A binder for YebV, an uncharacterized Escherichia coli protein, has to satisfy several kinds of chemistry at once. The site mixes aromatic and aliphatic side chains, which favor burial, with charged groups and exposed backbone, which need polar partners once water is displaced.

The target sequence is: MKTSVRIGAFEIDDGELHGESPGDRTLTIPCKSDPDLCMQLDAWDAETSIPALLNGEHSVLYRTRYDQQSDAWIMRLA

The starting antibody Fv is: VH: EVQLVQSGAEVKKPGSSVKVSCKASGYTSTSYDISWVRQAPGQGLEWMGEIDTSDGSTYYAQKFQGRVTITADESTSTAYMELSSLRSEDTAVYYCARSEYSGDPALDYWGQGTLVTVSS VL: NFMLTQPHSVSESPGKTVTISCTRSSGNIKFNFVQWYQQRPGSAPTTVIYRVDERPSGVPDRFSGSIDSSSNSASLTISGLKTEDEADYYCQSHDNKLRTTVFGGGTKLTVL

Modelled complex:
């Protein structure tokens, strides 16, 4: 599902939300959408909590992995 | 109507410890943070630390160098802040404040404050 | 860790607009939410802005928040200034990695 993602003042409109059950959802953040955000995600780690708005709704994201094929960070929703 | 109600004012001698409580009531999820923030007379707000009530993890400002311990009792919806080795500079109003979401720094409700006076 | 710097005081007349700045010393402010708290004398703080620009229920829309990436700062703007807005204002942000919080030094707003 296409998702607006806001982290701080920064916003992208091409996030992809996967899964429907609470606890199973992941978010894909394409690096091409903002290279600076992508670099910031790379500088953080899996234990770093990232407050965000997904389509205007509050979430906290944790980094799980970088996907080379899609050039994107895969995040889990807390 | 979420409310955070803190324990009453305390007068302490240098070198002692103080433990302040913060009881949450009203609508409450089990996945939120409680922060402790102090304010010395005429001074600004100073963050001391927080507890994530979902897993009991704690996070502290470096300034308090192991002097602060934050705990929570889920069965009573009460968080505690204990500050040890008190000095006169620790005289302040101590606030608890809630973040509705675990890991979210936004504080939405504040306790009424607890005055702790440290004097010889 | 980082610091948030605010002006010590600002003043403005009723009906006018005031802006209070909050500048981050290191790291990029644009990737963090910024909160603003109002504190009247003798009272606990209350939240007037969270997550950069959201208002809690009951906060009038003349309070607004923004971030300026180029100056690495956040701003609280109060339009239509009223005498009851006279208070201390604090910004706050977060270190995601350490999961610690920083308050700005506070700004005394005087309404003359």
């Amino acid at each position: 599902m296409k998702t607006s993602v806001r982290i701080g003042a920064f916003e992208i409109d091409d996030g992809e939300l996967h899964g429907e059950s609470p606890g199973d959802r992941t978010l894909t953040i394409p690096c091409k959408s903002d290279p600076d955000l992508c670099m910031q995600l790379d500088a953080w780690d899996a234990e770093t909590s990232i407050p965000a708005l997904l389509n205007g709704e509050h979430s906290v994201l944790y980094r799980t992995r970088y996907d080379q094929q899609s050039d994107a960070w895969i995040m889990r929703l807390a | 109507e979420v409310q955070l109600v803190q324990s009453g004012a305390e007068v302490k001698k240098p070198g002692s410890s103080v433990k302040v409580s913060c009881k949450a009531s009203g609508y409450t999820s089990t996945s939120y943070d409680i922060s402790w923030v102090r304010q010395a007379p005429g001074q600004g707000l100073e963050w001391m630390g927080e507890i994530d009530t979902s897993d009991g993890s704690t996070y502290y400002a470096q300034k308090f160098q192991g002097r602060v311990t934050i705990t929570a009792d889920e069965s009573t919806s009460t968080a505690y802040m204990e500050l040890s080795s008190l000095r006169s500079e620790d005289t302040a109003v101590y606030y608890c404040a809630r973040s509705e979401y675990s890991g979210d720094p936004a504080l939405d409700y504040w306790g009424q404050g607890t005055l702790v006076t440290v004097s010889s | 860790n980082f610091m948030l710097t605010q002006p010590h005081s600002v003043s403005e007349s009723p009906g006018k607009t005031v802006t209070i700045s909050c500048t981050r010393s290191s790291g990029n402010i644009k990737f963090n939410f910024v909160q603003w708290y109002q504190q009247r004398p003798g009272s606990a703080p209350t939240t007037v802005i969270y997550r950069v620009d959201e208002r809690p229920s009951g906060v009038p829309d003349r309070f607004s928040g923004s971030i300026d990436s180029s100056s690495n700062s956040a701003s609280l703007t109060i339009s239509g200034l009223k005498t009851e807005d006279e208070a201390d204002y604090y910004c706050q942000s977060h270190d995601n990695k350490l999961r610690t919080t920083v308050f700005g030094g506070g700004t005394k707003l005087t309404v003359l």

Every structure and binding effect described here is predicted, and none is measured. Numbering is sequential along each chain. Each trial modifies the template, meaning the best design so far.

At the outset, light-chain CDR-L1 lies across the target's Gly8, Ala9 and Phe10, CDR-L2 pairs with its Arg6, and CDR-L3 meets its Trp44. Heavy-chain CDR-H3 covers target Pro51 and His58.

The first trial puts methionine in place of heavy-chain Ser102, asparagine in place of light-chain Lys30 and tyrosine in place of light-chain Phe31. Predicted stability is about unchanged. Asn30 keeps the backbone hydrogen bond to target Ala9 and trades a salt bridge with Asp36 for packing on Ala9 and Phe10. Tyr31 leaves target Asp36 and Leu37 for Trp44, while Met102 stays peripheral. Gains and losses may cancel.

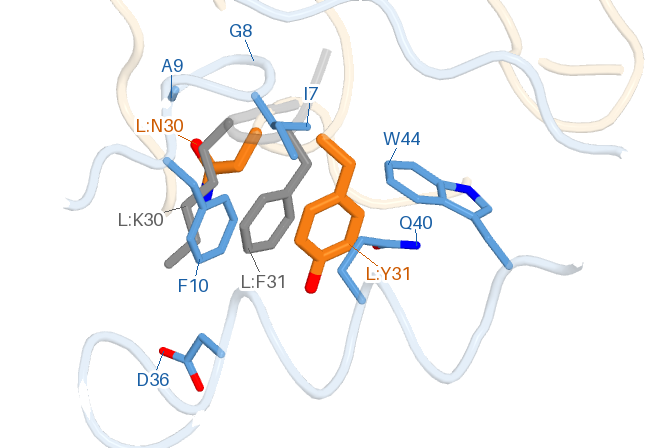
Light-chain Tyr31 and Asn30 (orange, old side chains gray) with target Ala9, Phe10, Asp36 and Trp44 (blue). In every panel, a dashed line is a polar contact in that particular model; the text counts only contacts that most of the models share.

Lysine in place of heavy-chain Tyr101, with glycine and phenylalanine in place of light-chain Lys30 and Asn96, makes the design far less likely to bind, by the model. The old side chains engage target His58, Asp36 and Trp44, respectively. No reliable arrangement emerges for the new complex, so the damage cannot be traced to one change.

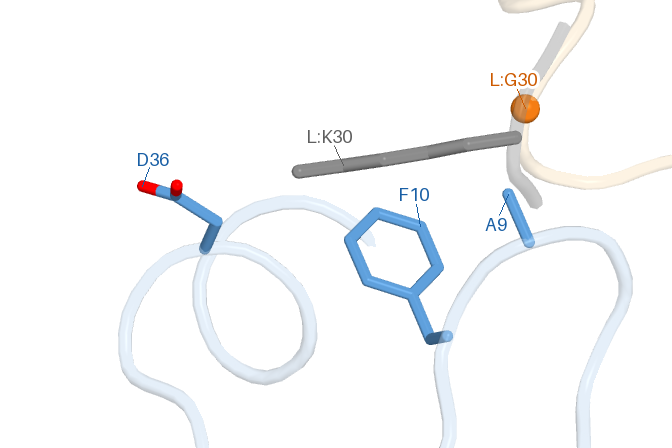
Glycine in place of light-chain Lys30, with target Ala9, Phe10 and Asp36.

Next come proline in place of heavy-chain Ser102, and glycine and leucine in place of light-chain Lys30 and Phe31. Together they are predicted to destabilize the complex. Gly30 holds target Ala9 through the backbone but cannot pair with Asp36, and Leu31 exchanges target Asp36 and Leu37 for Trp44. Proline adds no contact and may constrain CDR-H3 unfavorably.

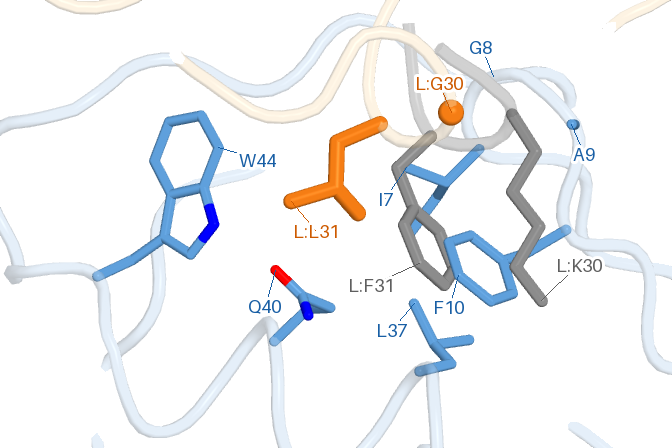
Light-chain Leu31 and Gly30 with target Ala9, Phe10, Gln40 and Trp44.

With phenylalanine, histidine and histidine in place of light-chain Lys30, Asn32 and Arg99, the model finds binding much less likely. Phe30 gives up the salt bridge and settles against target Phe10 and Gln40, while neighboring light-chain Phe31 loses target Phe10. Neither histidine makes a firm contact. The adjacent phenylalanines may be competing for one surface.

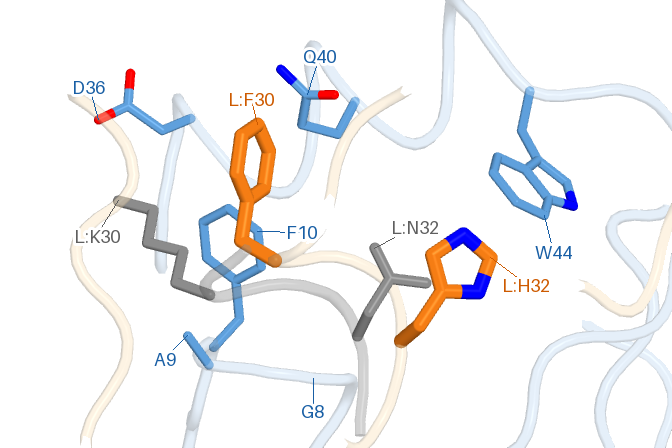
Light-chain Phe30 and His32 with target Gly8, Phe10, Gln40 and Trp44.

Alanine in place of heavy-chain Ser102 and glycine in place of light-chain Lys30 are predicted to stabilize the complex, and both enter the template. Where serine only grazes target Val60, Ala102 makes a backbone hydrogen bond to target His58. Gly30 sacrifices the salt bridge, but light-chain Phe31 gains target Trp44, and light-chain Phe33 and Arg51 gain target Arg6. The small residues may let the loops seat better.

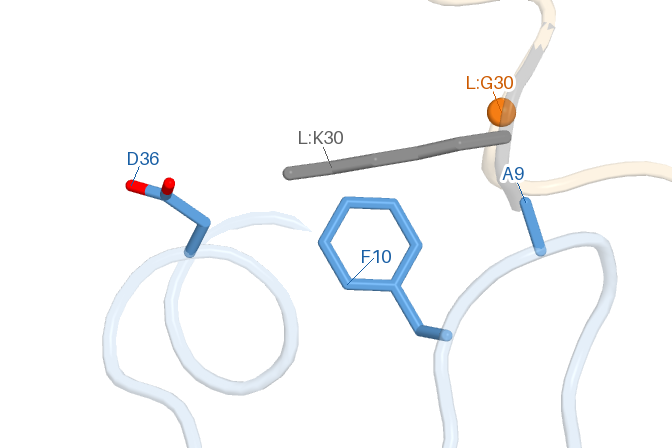
Glycine in place of light-chain Lys30, beside target Ala9, Phe10 and Asp36.

A trial of isoleucine, methionine and leucine in place of light-chain Gly30, Phe33 and Asn96 is predicted to destabilize the complex severely. In the template, Phe33 spans target Arg6, Gly8, Pro51 and Ala52, and Asn96 hydrogen-bonds to the backbone of target Ser49. Removing both ring and amide could be costly, but the new structure is too uncertain to tell.

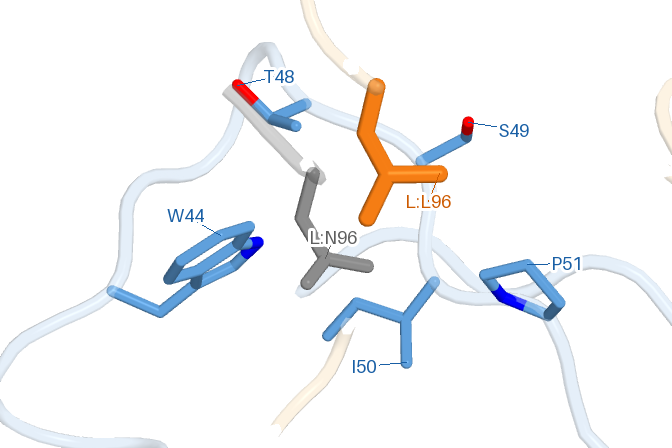
Leucine in place of light-chain Asn96, with target Trp44, Ser49 and Pro51.

Serine in place of heavy-chain Ala102, with lysine and isoleucine in place of light-chain Gly30 and Phe31, leaves binding about as likely, by the model, and the template stands. Ser102 loses the bond to target His58, Lys30 adds packing on target Ala9 and Phe10, and Ile31 retains target Phe10, Gln40 and Trp44. This is simply the starting sequence with Ile31, so matching the improved template suggests that isoleucine suits this largely nonpolar patch.

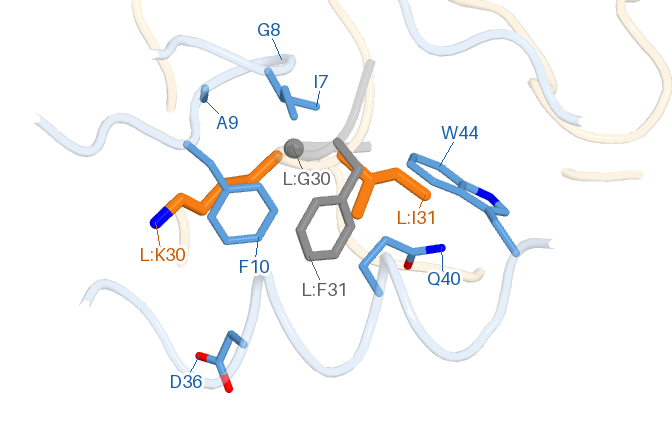
Light-chain Ile31 and Lys30 with target Ala9, Phe10, Gln40 and Trp44.

Putting tryptophan, leucine and glutamine in place of light-chain Phe33, Arg51 and Asn96 brings a large predicted destabilization. Trp33 reaches more of the target and hydrogen-bonds to its Pro51 backbone. However, Leu51 loses the bond to target Arg6, Gln96 loses that to target Ser49, and CDR-H3 lets go of target His58. Extra contact at one residue apparently cannot repay losses across the interface.

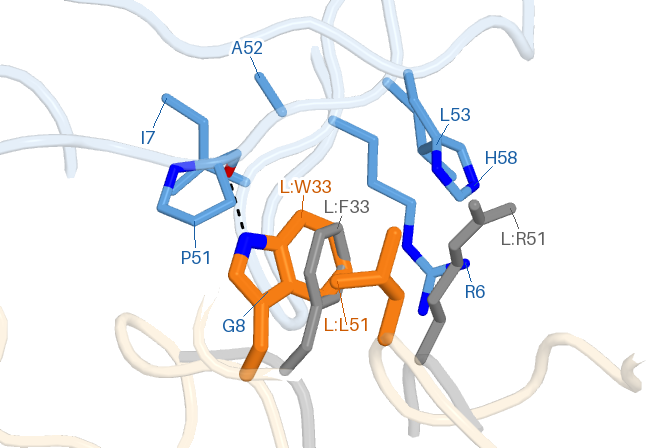
Light-chain Trp33 and Leu51 with target Arg6, Pro51, Leu53 and His58.

The design carrying phenylalanine, aspartate and serine in place of light-chain Arg51, Val52 and Asn96 is less likely to bind, by the model. Asp52 forms a salt bridge with target Arg6, but Phe51 loses the backbone bond to it, and Ser96 keeps only target Trp44. Light-chain Asp53 and Glu54 already pair with that arginine, so another acid may add little.

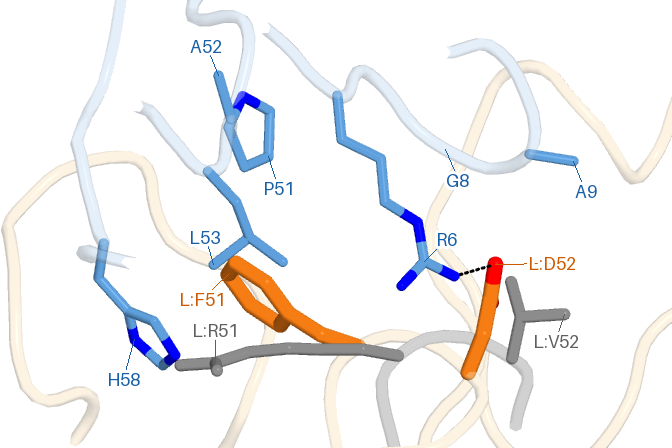
Light-chain Phe51 and Asp52 with target Arg6, Leu53 and His58.

Tryptophan in place of light-chain Phe33 and isoleucine in place of light-chain Glu54 have little net effect on predicted stability and are not kept. The larger ring leaves target Arg6 and extends to Leu53 and His58, while Ile54 forfeits a salt bridge to the same arginine. Tryptophan thus seems tolerable here, and is unlikely to explain the previous result alone.

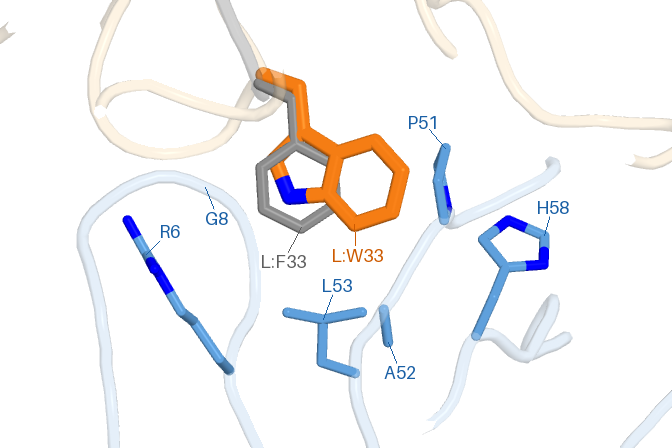
Tryptophan in place of light-chain Phe33, with target Gly8, Pro51 and His58.

Another trial combines serine in place of heavy-chain Ala102 with lysine and histidine in place of light-chain Gly30 and Asn96. The model rates it about as likely to bind, so the template stays. Lys30 recovers the salt bridge with target Asp36, and His96 rests on target Trp44 and Pro51 without bonding to Ser49. Ser102 keeps the backbone bond to target His58, which therefore does not require alanine.

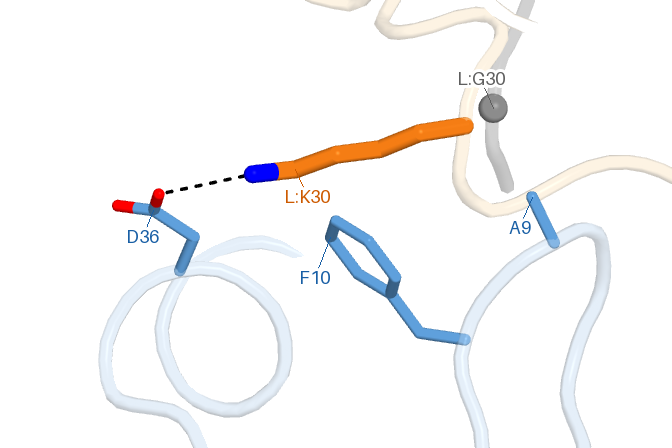
Lysine in place of light-chain Gly30, with target Ala9, Phe10 and Asp36.

Asparagine in place of heavy-chain Gly103, plus tyrosine and phenylalanine in place of light-chain Asn96 and Arg99, is predicted to destabilize the complex greatly. Gly103 and Arg99 only brush the target, whereas Asn96 bonds to its backbone. Added bulk at positions 103 and 96 may crowd the interface, though the new contacts cannot be placed with confidence.

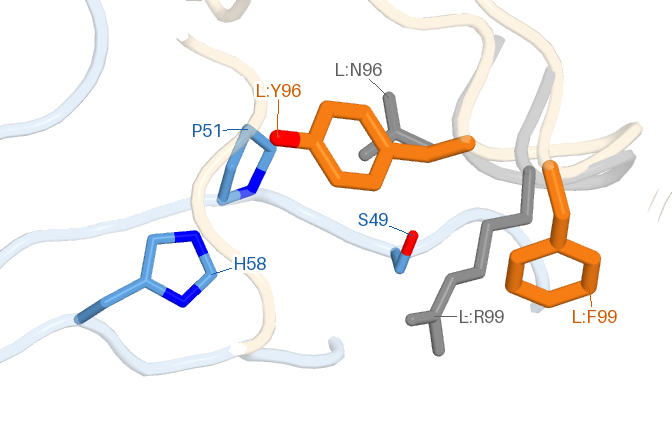
Light-chain Tyr96 and Phe99 with target Ser49, Pro51 and His58, the old binder laid onto the new pose.

With isoleucine in place of light-chain Val52 and phenylalanine in place of light-chain Asn96, binding becomes less likely, by the model. Ile52 sits more closely on target Gly8 and Ala9, and Phe96 lies against target Trp44, Ile50 and Pro51. Yet hydrogen bonds to target Ser49 and His58 disappear, as does light-chain His94's contact with target Pro51. The added bulk may unsettle neighboring residues.

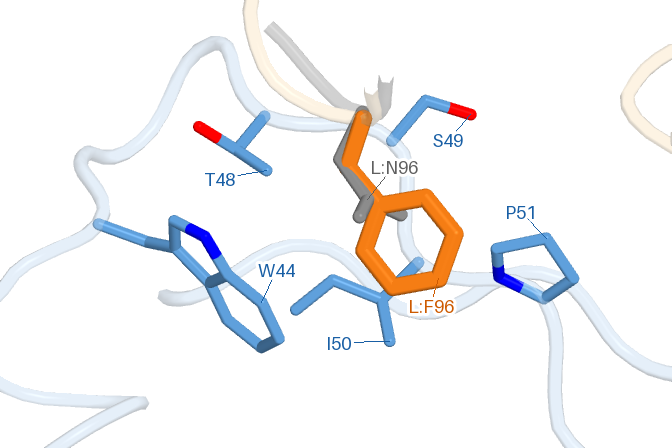
Phenylalanine in place of light-chain Asn96, with target Trp44, Ile50 and Pro51.

Leucine, glutamate and phenylalanine in place of light-chain Phe31, Val52 and Asn96 make predicted binding far less likely. The changes remove a ring from target Phe10 and an amide from target Ser49, and put a charge near target Gly8. No dependable structure results, although Leu31 and Phe96 have each appeared in unfavorable designs already.

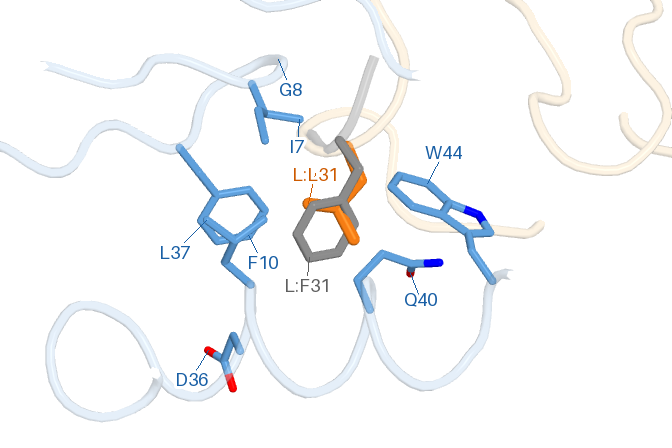
Leucine in place of light-chain Phe31, with target Phe10, Gln40 and Trp44.

Lysine, isoleucine and serine in place of light-chain Gly30, Phe31 and Asn96 make the design more likely to bind, by the model, and it becomes the template. Lys30 adds packing on target Ala9 and Phe10, Ile31 covers target Phe10, Gln40 and Trp44, and Ser96 touches that tryptophan while dropping the bond to target Ser49. The earlier Ile31 design lacks only heavy-chain Ala102 and light-chain Ser96, suggesting that one or both contribute.

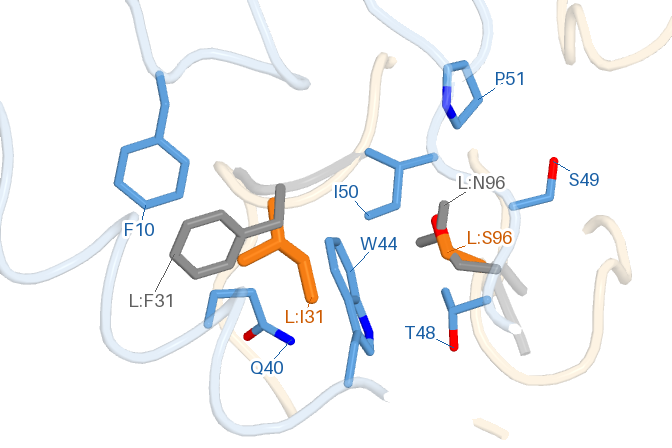
Light-chain Ile31 and Ser96 with target Phe10, Gln40, Trp44 and Ser49.

The next trial has leucine and tyrosine in place of heavy-chain Tyr101 and Asp104, and glutamine in place of light-chain Asp53. It is predicted to destabilize the complex. Leu101 still meets target His58, and Tyr104 adds bonds to the backbone of target Ala52 and Ser59. But heavy-chain Ala102 and Pro105 lose their contacts, and Gln53 reduces a salt bridge with target Arg6 to a hydrogen bond. Light-chain Arg51 now lies near that arginine and may repel it.

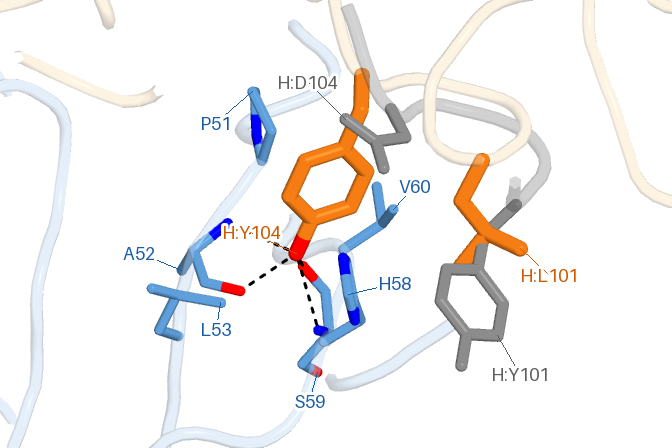
Heavy-chain Tyr104 and Leu101 with target Pro51, Ala52, His58 and Ser59.

Asparagine, isoleucine and histidine in place of light-chain Ile31, Val52 and Ser96 lower the modelled likelihood of binding. Asn31 hydrogen-bonds to target Gln40 but abandons Phe10. Ile52 adds target Gly8, and His96 packs more widely and restores the bond to target Ser49. Losing nonpolar cover on target Phe10 plausibly outweighs these gains, though the changes are not separated.

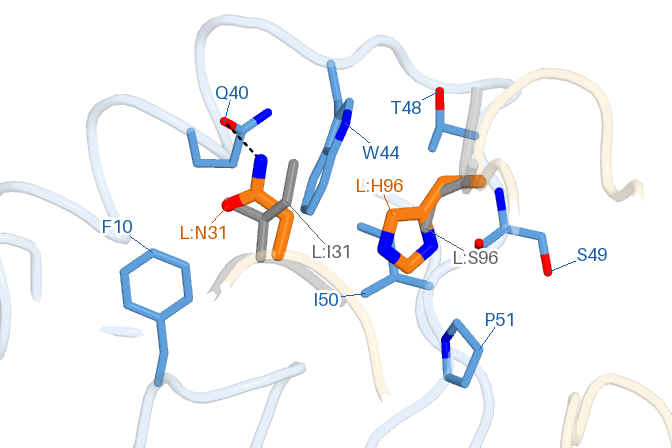
Light-chain Asn31 and His96 with target Phe10, Gln40, Trp44 and Ser49.

For phenylalanine in place of heavy-chain Pro105, with leucine and asparagine in place of light-chain Ser96 and Arg99, the prediction is strong destabilization. Compact Pro105 and Ser96 rest on target Pro51 and Trp44, respectively, while Arg99 is marginal. Larger replacements may not fit, but the model offers no trustworthy geometry to check.

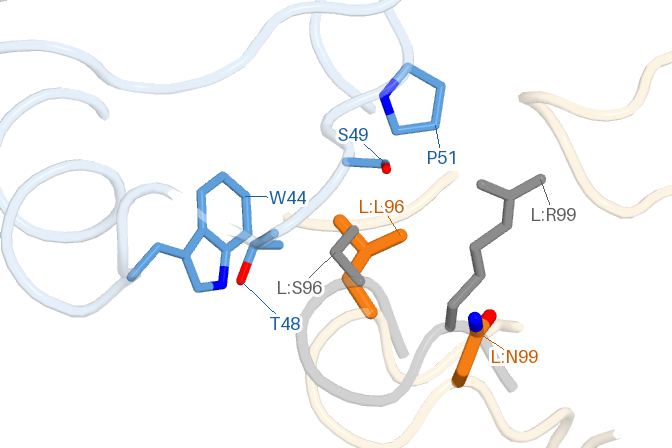
Light-chain Leu96 and Asn99 with target Trp44, Ser49 and Pro51.

Isoleucine in place of heavy-chain Asp108, with tyrosine and valine in place of light-chain Asn32 and Thr100, is predicted to stabilize the complex, and all three changes are kept. Asn32 only skims target Trp44, whereas Tyr32 packs against it, and light-chain Ile31 gains target Ile7. Aromatic packing is a plausible cause. Positions 108 in CDR-H3 and 100 in CDR-L3 make no lasting target contact before or after, so contacts cannot explain any part they play.

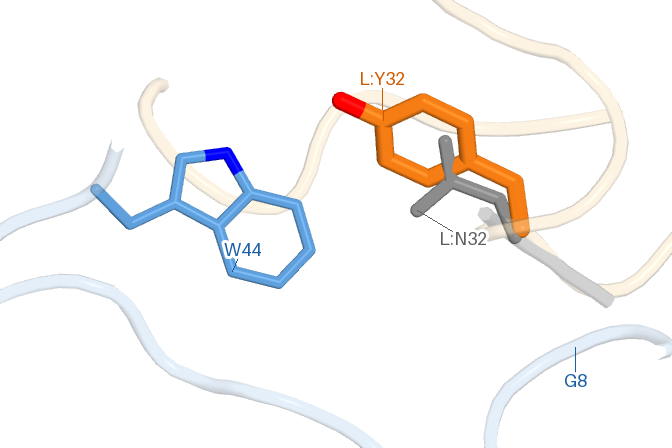
Tyrosine in place of light-chain Asn32, with target Gly8 and Trp44.

This design is the best overall. By the model, it is far more likely to bind than the start, and its interface is confidently predicted. It carries heavy-chain Ala102 and Ile108, and light-chain Ile31, Tyr32, Ser96 and Val100.

Its sequence is: VH: EVQLVQSGAEVKKPGSSVKVSCKASGYTSTSYDISWVRQAPGQGLEWMGEIDTSDGSTYYAQKFQGRVTITADESTSTAYMELSSLRSEDTAVYYCARSEYAGDPALIYWGQGTLVTVSS VL: NFMLTQPHSVSESPGKTVTISCTRSSGNIKIYFVQWYQQRPGSAPTTVIYRVDERPSGVPDRFSGSIDSSSNSASLTISGLKTEDEADYYCQSHDSKLRVTVFGGGTKLTVL

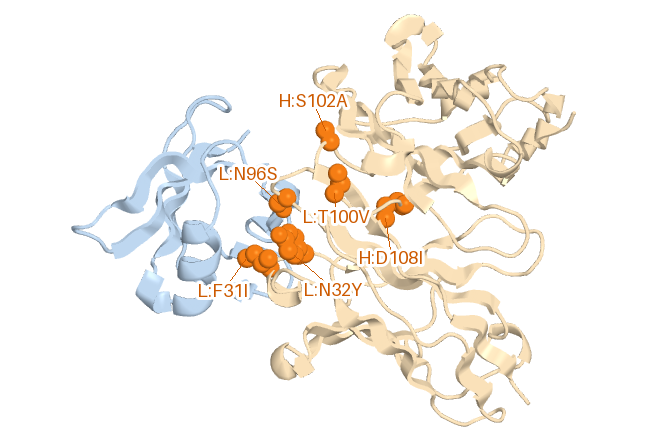
The whole final complex, with the target pale blue, the binder pale orange and changed side chains as orange spheres.

Against YebV, the predictions favor a CDR-L1 that combines backbone pairing with nonpolar cover. Light-chain position 30 bonds to target Ala9 as either lysine or glycine, and its salt bridge is dispensable. Isoleucine at light-chain 31 suits target Phe10 and Trp44, tyrosine at 32 adds packing on that tryptophan, and an aromatic ring at 33 covers target Gly8, Pro51 and Ala52.

Around this core, the predictions favor keeping light-chain Arg51 and Val52, with acidic Asp53 and, less strictly, Glu54 facing target Arg6. In CDR-L3, light-chain 96 does best as a modest polar residue such as serine, while Lys97 pairs with target Asp45. Heavy-chain Tyr101, Ala102, Asp104 and Pro105 hold target His58 and Pro51.

The changes to avoid are leucine, phenylalanine or tyrosine at light-chain 96, leucine or asparagine at light-chain 31, bulky hydrophobic residues at light-chain 30, and larger side chains at heavy-chain 103 to 105. These warnings come from combined changes, so each is an inference. Across the trials, the predictions tend to disfavor new contacts that come at the expense of those made by neighboring loops.